# Shaping a minibinder for a Mesorhizobium acyl carrier protein

The target is an acyl carrier protein from an unclassified Mesorhizobium.

Target sequence: MSSIERPVSPSGDVDAGRAGPKPAEIKDWITSYIARLLDLKPSTIGRTQTFDEIGLDSMMTIVMTEELGLWLGREIDPTSAYDHPTIERFSTHISTVQSC

Starting binder: SEEERKRRFKEIFMEALFKLILKLAKENGIEVDEKEIRRLIEEAAENPELFDDLYEFIKNKGLSEESQKILKRHLNILKRIFKRLN

Predicted starting complex, target first:
């Protein structure tokens, strides 16, 4: 058994209009994504650091937003990570925005 | 205003794409005309269907298969983004 563990997905709960993932699940997903992308320990990633301070460039931020939307099963405004540029703020914003 | 906000983000995303294309060109030993690339990006930003043409233009300069996959993925994402911003 040699599988690399992936971030936990809210799979099986695809009824996104009823119960979206909680902020903590989104924070964990983003932290794990960035840790894997940049080859960092998750513990070194501050939730109040900006994505730029963590080491993401603009294209990485764009792709992360797209991947998060795919995981959540909904479109995410591509500018959201710039308006809410930390894991804490971005995850809170995403968890409070109603899916359309 | 919201139109100014959208314009600023379009410029951010165009610059990100420009930097990606220059990086891939350098990694593949391809010379590109930077002014021409910026013009093509601007045209695609105004008409997102042109992102497919931009992809073919850069690919045909001799990208490796790895670079082709990278460029295609990013251009598809930006095509969707610019359709939403326009």
């Amino acid at each position: 058994m040699s599988s690399i563990e992936r971030p936990v997905s809210p799979s099986g709960d695809v009824d996104a209009g009823r119960a979206g993932p909680k902020p903590a699940e989104i924070k964990d997903w983003i932290t794990s994504y960035i840790a894997r992308l940049l080859d960092l320990k998750p513990s070194t990633i501050g939730r109040t650091q900006t994505f730029d301070e963590i080491g993401l460039d603009s294209m990485m931020t764009i792709v992360m937003t797209e991947e998060l939307g795919l995981w959540l099963g909904r479109e995410i405004d591509p500018t959201s990570a710039y308006d809410h540029p930390t894991i804490e703020r971005f995850s809170t914003h995403i968890s409070t925005v109603q899916s359309c | 205003s919201e139109e100014e906000r959208k314009r600023r983000f379009k410029e951010i995303f165009m610059e990100a794409l420009f930097k990606l294309i220059l990086k891939l060109a350098k990694e593949n030993g391809i010379e590109v005309d930077e002014k021409e690339i910026r013009r093509l990006i601007e045209e695609a930003a105004e008409n997102p269907e042109l992102f497919d043409d931009l992809y073919e233009f850069i690919k045909n300069k001799g990208l490796s298969e790895e670079s082709q996959k990278i460029l295609k993925r990013h251009l598809n994402i930006l095509k969707r983004i610019f359709k939403r911003l326009n």

Every structure and every effect on binding here comes from computation, not from experiment.

## Design 1

The binder takes Phe9 to Met and Arg84 to Met. Phe9 rests on target Thr79 and Tyr82, while Arg84 forms a salt bridge with target Glu75 and a hydrogen bond to the Ile76 backbone. What is the verdict?

Prediction: Detrimental. The variant cannot be placed reliably on the target. Losing an aromatic ring, a charge pair or both may be responsible.

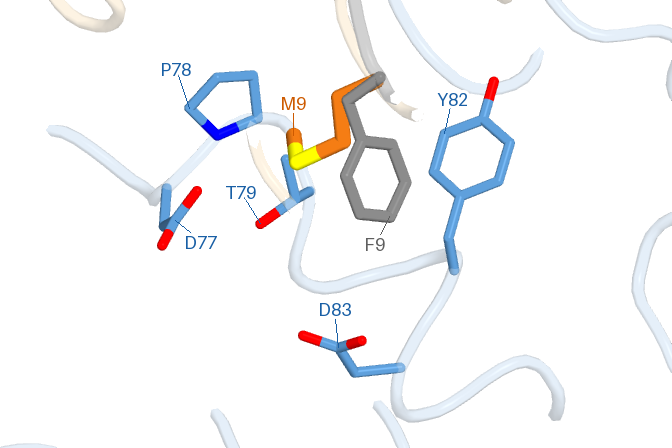
Phe9 to Met, overlaid on the earlier pose, with the old side chain gray, the new one orange and target residues, including Thr79 and Tyr82, blue. In every panel, a dashed line is a polar contact in that particular model; only those that persist from model to model count as bonds in the text.

## Design 2

Binder Leu85, in helix 4, only grazes target Thr79. Which binds more strongly, Leu85 to Thr or the incumbent, the best design so far?

Prediction: The incumbent is expected to bind more strongly. No dependable binding arrangement emerges. So light a contact hardly explains this, though threonine's poorer fit to helices may matter.

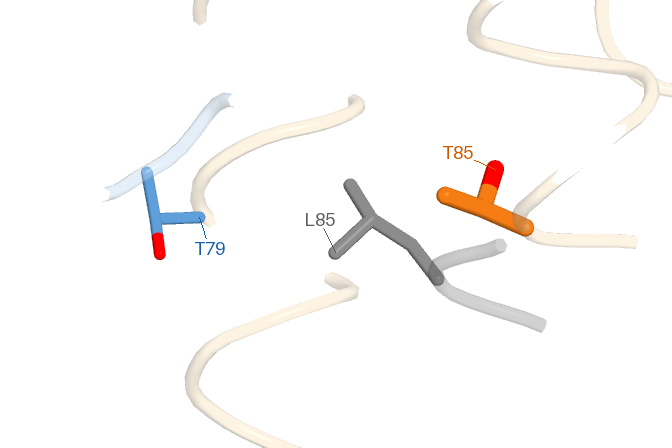
Leu85 to Thr beside target Thr79.

## Design 3

Binder helix 1 receives Ile12 to Leu and Phe13 to His. Both original residues touch target Tyr82, and Phe13 also meets Ile62 and Pro78. What would you expect this to do to binding?

Prediction: Probably weaken it. The new contacts are uncertain. Polar histidine may suit this hydrophobic patch poorly, but its effect cannot be separated from leucine's.

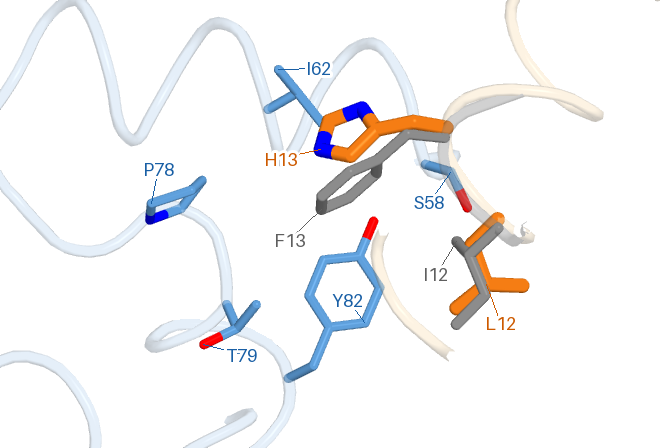
Phe13 to His and Ile12 to Leu, overlaid on the earlier pose near target Ile62, Pro78 and Tyr82.

## Design 4

Binder Arg5 hydrogen-bonds to target Thr79 and pairs with Asp83, while binder Ile81 lies against target Pro78. Do Arg5 to Thr and Ile81 to Leu reduce affinity?

Prediction: Yes, computed affinity decreases. The variant has no clear placement. Threonine lacks arginine's reach and charge, and leucine branches differently from isoleucine; either could matter.

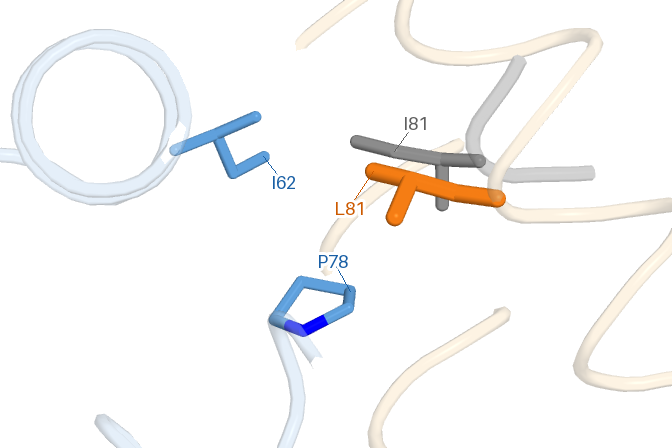
Ile81 to Leu near target Ile62 and Pro78.

## Design 5

Binder Lys69, in helix 4, has no consistent contact with the target. Does the design bind better with Lys69 to Ala?

Prediction: Yes, modelled binding is better, and this becomes the incumbent. Ala69 makes no lasting contact either, so contacts do not explain the gain. Alanine may stabilize the helix.

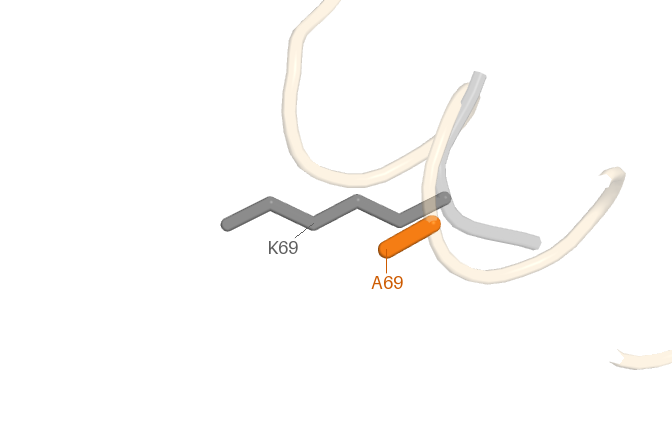
Lys69 to Ala, with no target residue near enough to draw.

## Design 6

The binder takes Leu20 to Lys, Phe51 to Leu and His74 to Ile. Leu20 in helix 1 brushes target Met59, His74 in helix 4 sits against it, and Phe51 in helix 3 has no regular target partner. How should this variant rank?

Prediction: Above the incumbent, so all three substitutions carry forward. Lys20 and Ile74 both nestle against target Met59. Lysine's hydrocarbon stem and the nonpolar isoleucine plausibly suit methionine, although no single substitution can be credited.

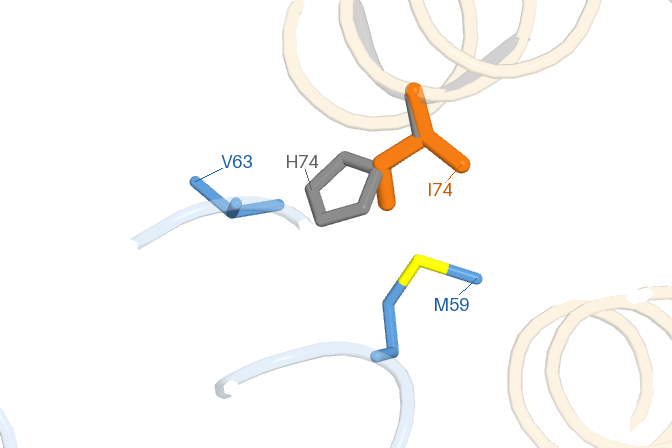
His74 to Ile near target Met59 and Val63.

## Design 7

Binder Glu3, in helix 1, has no persistent target contact, whereas Arg73, in helix 4, lies along target Glu67 and forms a salt bridge with it. What is the verdict on Glu3 to Lys with Arg73 to Pro?

Prediction: Strongly detrimental. Pro73 does not engage the target, and binder Phe13 loses contact with target Thr79. Proline removes the charge pair and probably distorts the helix, though Lys3 could also contribute.

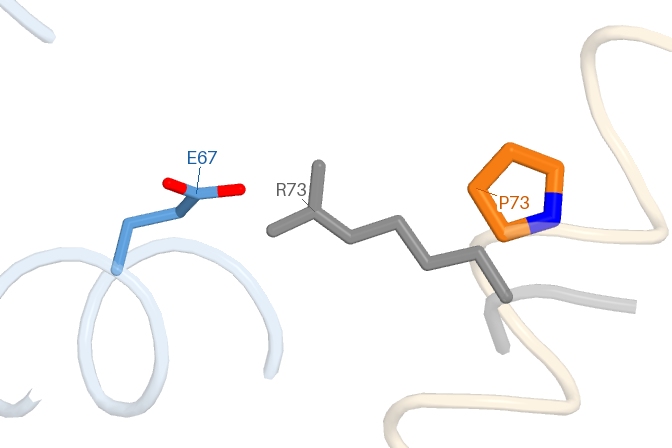
Arg73 to Pro beside target Glu67.

## Design 8

The binder takes Arg5 to Gln and Ile74 to Val. Arg5 bonds with target Thr79 and Asp83, and Ile74 leans on target Met59. Which binds more strongly, variant or incumbent?

Prediction: The incumbent, by a wide computed margin. The variant's position is unresolved. Glutamine cannot keep a salt bridge, and the shorter valine may cover Met59 less well.

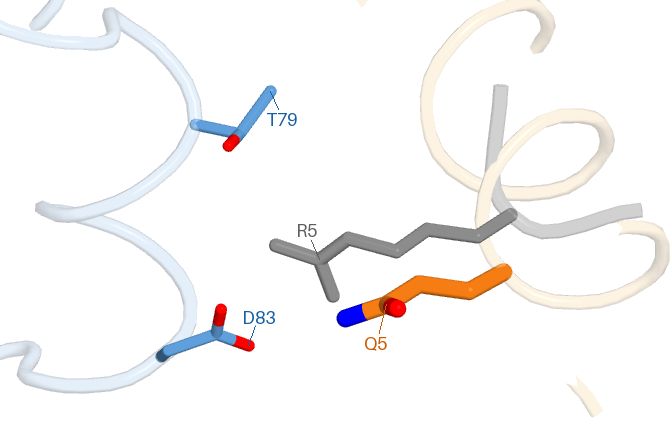
Arg5 to Gln near target Thr79 and Asp83.

## Design 9

Binder Phe13 contacts target Ile62, Thr79 and Tyr82, Arg73 pairs with target Glu67, and Arg84 now only skims target Glu75 through Pro78. What should Phe13 to Leu, Arg73 to Lys and Arg84 to Ala do to binding?

Prediction: Probably weaken it greatly. No trustworthy complex results. All three side chains shrink, so the loss may reflect poorer fit or reach at several sites.

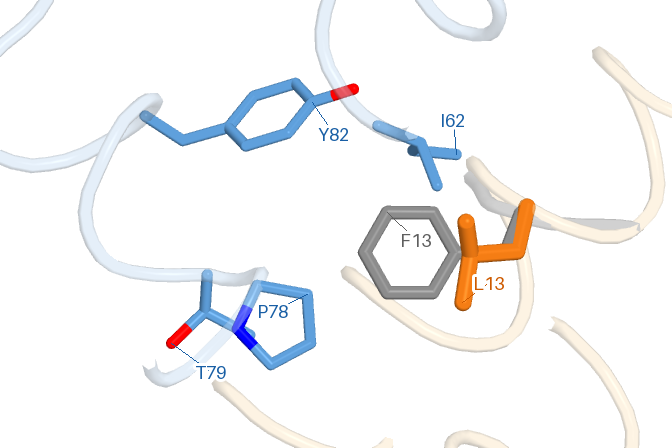
Phe13 to Leu, overlaid on the earlier pose near target Ile62, Pro78, Thr79 and Tyr82.

## Design 10

Binder Phe9 and Phe13 share target Thr79 and Tyr82, with Phe13 also reaching Ile62, and binder Ile77 touches target Glu66. Do Phe9 to Asn, Phe13 to Met and Ile77 to Lys reduce affinity?

Prediction: Yes, modelled affinity decreases. The binder docks differently: Asn9 meets target Pro78, Met13 meets Ile62 and Glu66, and Lys77 meets Tyr33, Val63 and Glu67, forming a salt bridge with the last. These contacts apparently do not make up for the former arrangement.

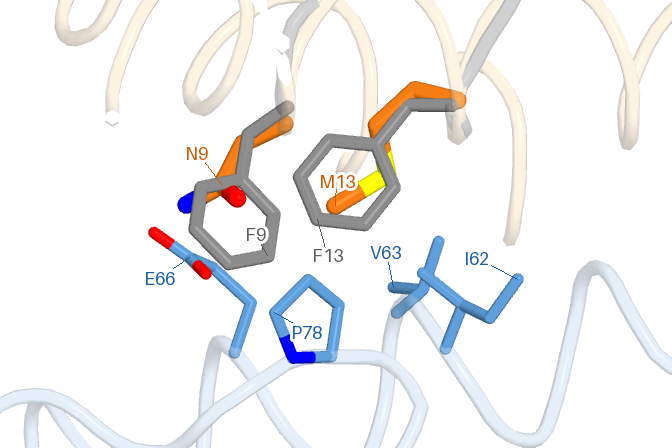
Phe13 to Met and Phe9 to Asn near target Ile62, Glu66 and Pro78, with the old binder overlaid on the new pose.

## Design 11

In binder helix 1, Arg5 bonds with target Thr79 and Asp83, Phe9 covers Thr79 and Tyr82, and Ile12 touches Tyr82. Is binding better with Arg5 to Glu, Phe9 to Tyr and Ile12 to Val?

Prediction: No, it is expected to be much worse. The new contacts cannot be assigned reliably. Glu5 may repel target Asp83, while tyrosine's hydroxyl or the smaller valine could disturb the fit around Tyr82.

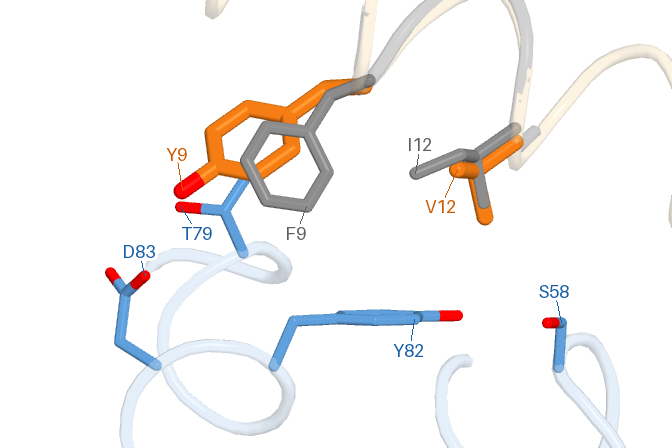
Phe9 to Tyr and Ile12 to Val, overlaid on the earlier pose near target Thr79, Tyr82 and Asp83.

## Design 12

Binder Ile74 sits against target Met59. How should Ile74 to Ser rank against the incumbent?

Prediction: Far below it. The binder finds no well-defined position. This lone substitution suggests that Met59 needs nonpolar bulk here, which small, polar serine cannot supply.

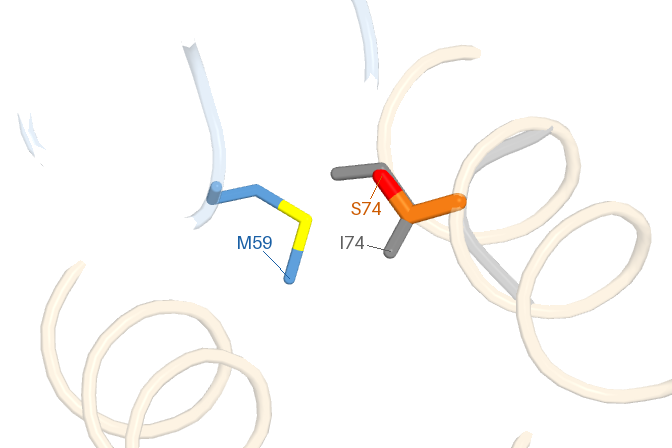
Ile74 to Ser, overlaid on the earlier pose beside target Met59.

## Design 13

Binder Arg73 lies along target Glu67 and pairs with its charge. What is the verdict on Arg73 to Pro alone?

Prediction: Strongly detrimental. Pro73 has no stable partner, and binder Phe13 again leaves target Thr79. A new salt bridge from binder Arg84 to target Glu66 does not compensate. Proline thus suffices for a large loss without Lys3, probably through lost charge, helix strain or both.

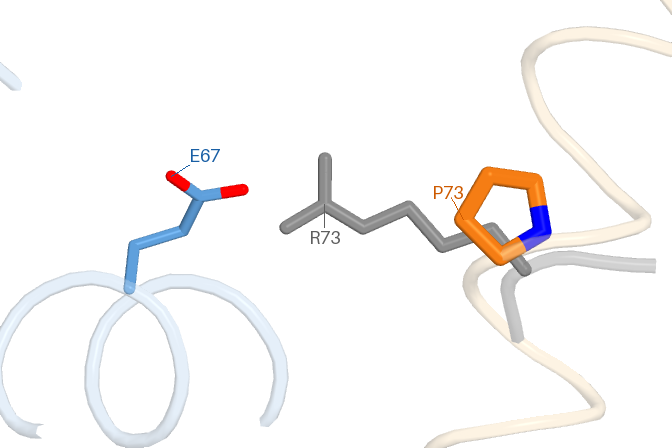
Arg73 to Pro with target Glu67.

## Design 14

The binder takes Phe9 to Asn and Leu78 to Phe. Phe9 rests on target Thr79 and Tyr82, while Leu78, in helix 4, just reaches target Met59. Which binds more strongly, variant or incumbent?

Prediction: The incumbent is modelled as far stronger. The variant's docking is uncertain. Asparagine may offer too little contact surface, or Phe78 may crowd its neighbours.

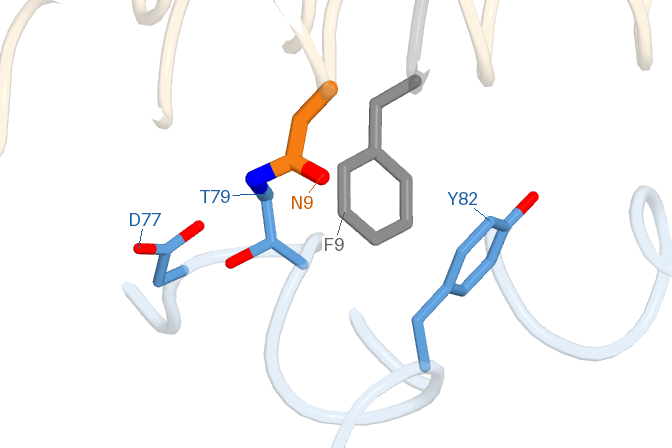
Phe9 to Asn near target Asp77, Thr79 and Tyr82.

## Design 15

Binder Phe9 and Phe13 both contact target Thr79 and Tyr82, and Phe13 also meets Ile62. What would you expect Phe9 to Lys and Phe13 to Ile to do to binding?

Prediction: Probably strengthen it greatly, and both substitutions join the incumbent. Lys9 lies against target Asp77 and Thr79, forming a salt bridge with Asp77, while Ile13 fits against Ile62, Pro78 and Thr79.

Elsewhere, binder Ile12 gains target Thr79, Leu17 gains target Met59, and Lys20 pairs with target Asp57, although Arg5 gives up its bonds to Thr79 and Asp83. A complementary charge and a more compact hydrophobic side chain may together seat helix 1 better.

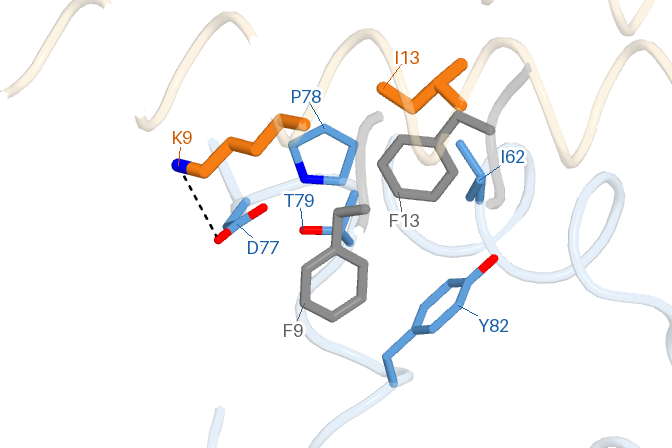
Phe13 to Ile and Phe9 to Lys near target Ile62, Asp77, Pro78 and Thr79.

## Design 16

Binder Ile12 touches target Thr79 and Tyr82, and Ile77 touches target Val63, Glu66 and Glu67. Binder Arg80 pairs with Glu66 and leans on target Leu70. Do Ile12 to Gln, Ile77 to Ala and Arg80 to Met reduce affinity?

Prediction: Yes, computed affinity falls sharply. Gln12 has no lasting contact, Ala77 keeps only Glu67, and Met80 merely grazes Leu70. The binder shifts, its Lys9 leaving target Asp77 and Thr79 to pair with Glu66, and its Arg5 pairing with target Glu75. Lost nonpolar bulk and charge probably loosen the fit.

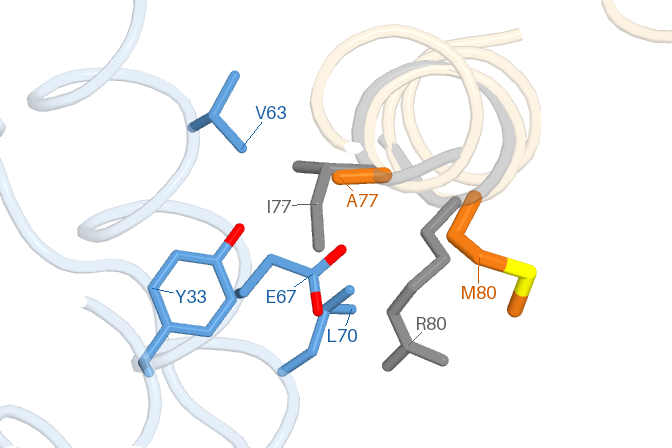
Ile77 to Ala and Arg80 to Met near target Val63, Glu67 and Leu70, with the old binder overlaid on the new pose.

## What the predictions favor

Design 15 is the best overall, with predicted binding far above the start. It carries Phe9 to Lys, Phe13 to Ile, Leu20 to Lys, Phe51 to Leu, Lys69 to Ala and His74 to Ile.

Final binder: SEEERKRRKKEIIMEALFKKILKLAKENGIEVDEKEIRRLIEEAAENPELLDDLYEFIKNKGLSEESQAILKRILNILKRIFKRLN

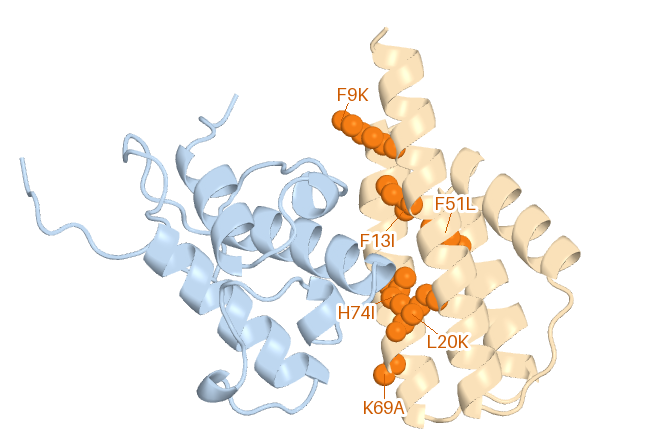
The final complex, with the target pale blue, the binder pale orange and side chains that differ from the start as orange spheres.

The predictions favor a nonpolar centre on binder helices 1 and 4. Ala16, Leu17, Ile74 and Leu78 surround target Met59. Binder Ile12 and Ile13 together cover target Ile62, Pro78, Thr79 and Tyr82 without needing aromatic rings, while binder Ile77 and Ile81 extend the contact over target Val63, Glu66 and Pro78.

Around this centre, they favor long, positive side chains facing the target's acids: binder Lys9 at Asp77, Lys20 and Lys23 at Asp57, Arg73 at Glu67, and Arg80 and Arg84 at Glu66.

They disfavor proline at binder position 73, serine at 74 and, less severely, threonine at 85. Evidence from combined substitutions also argues against giving up the nonpolar bulk at 12 and 77 together with the charge at 80.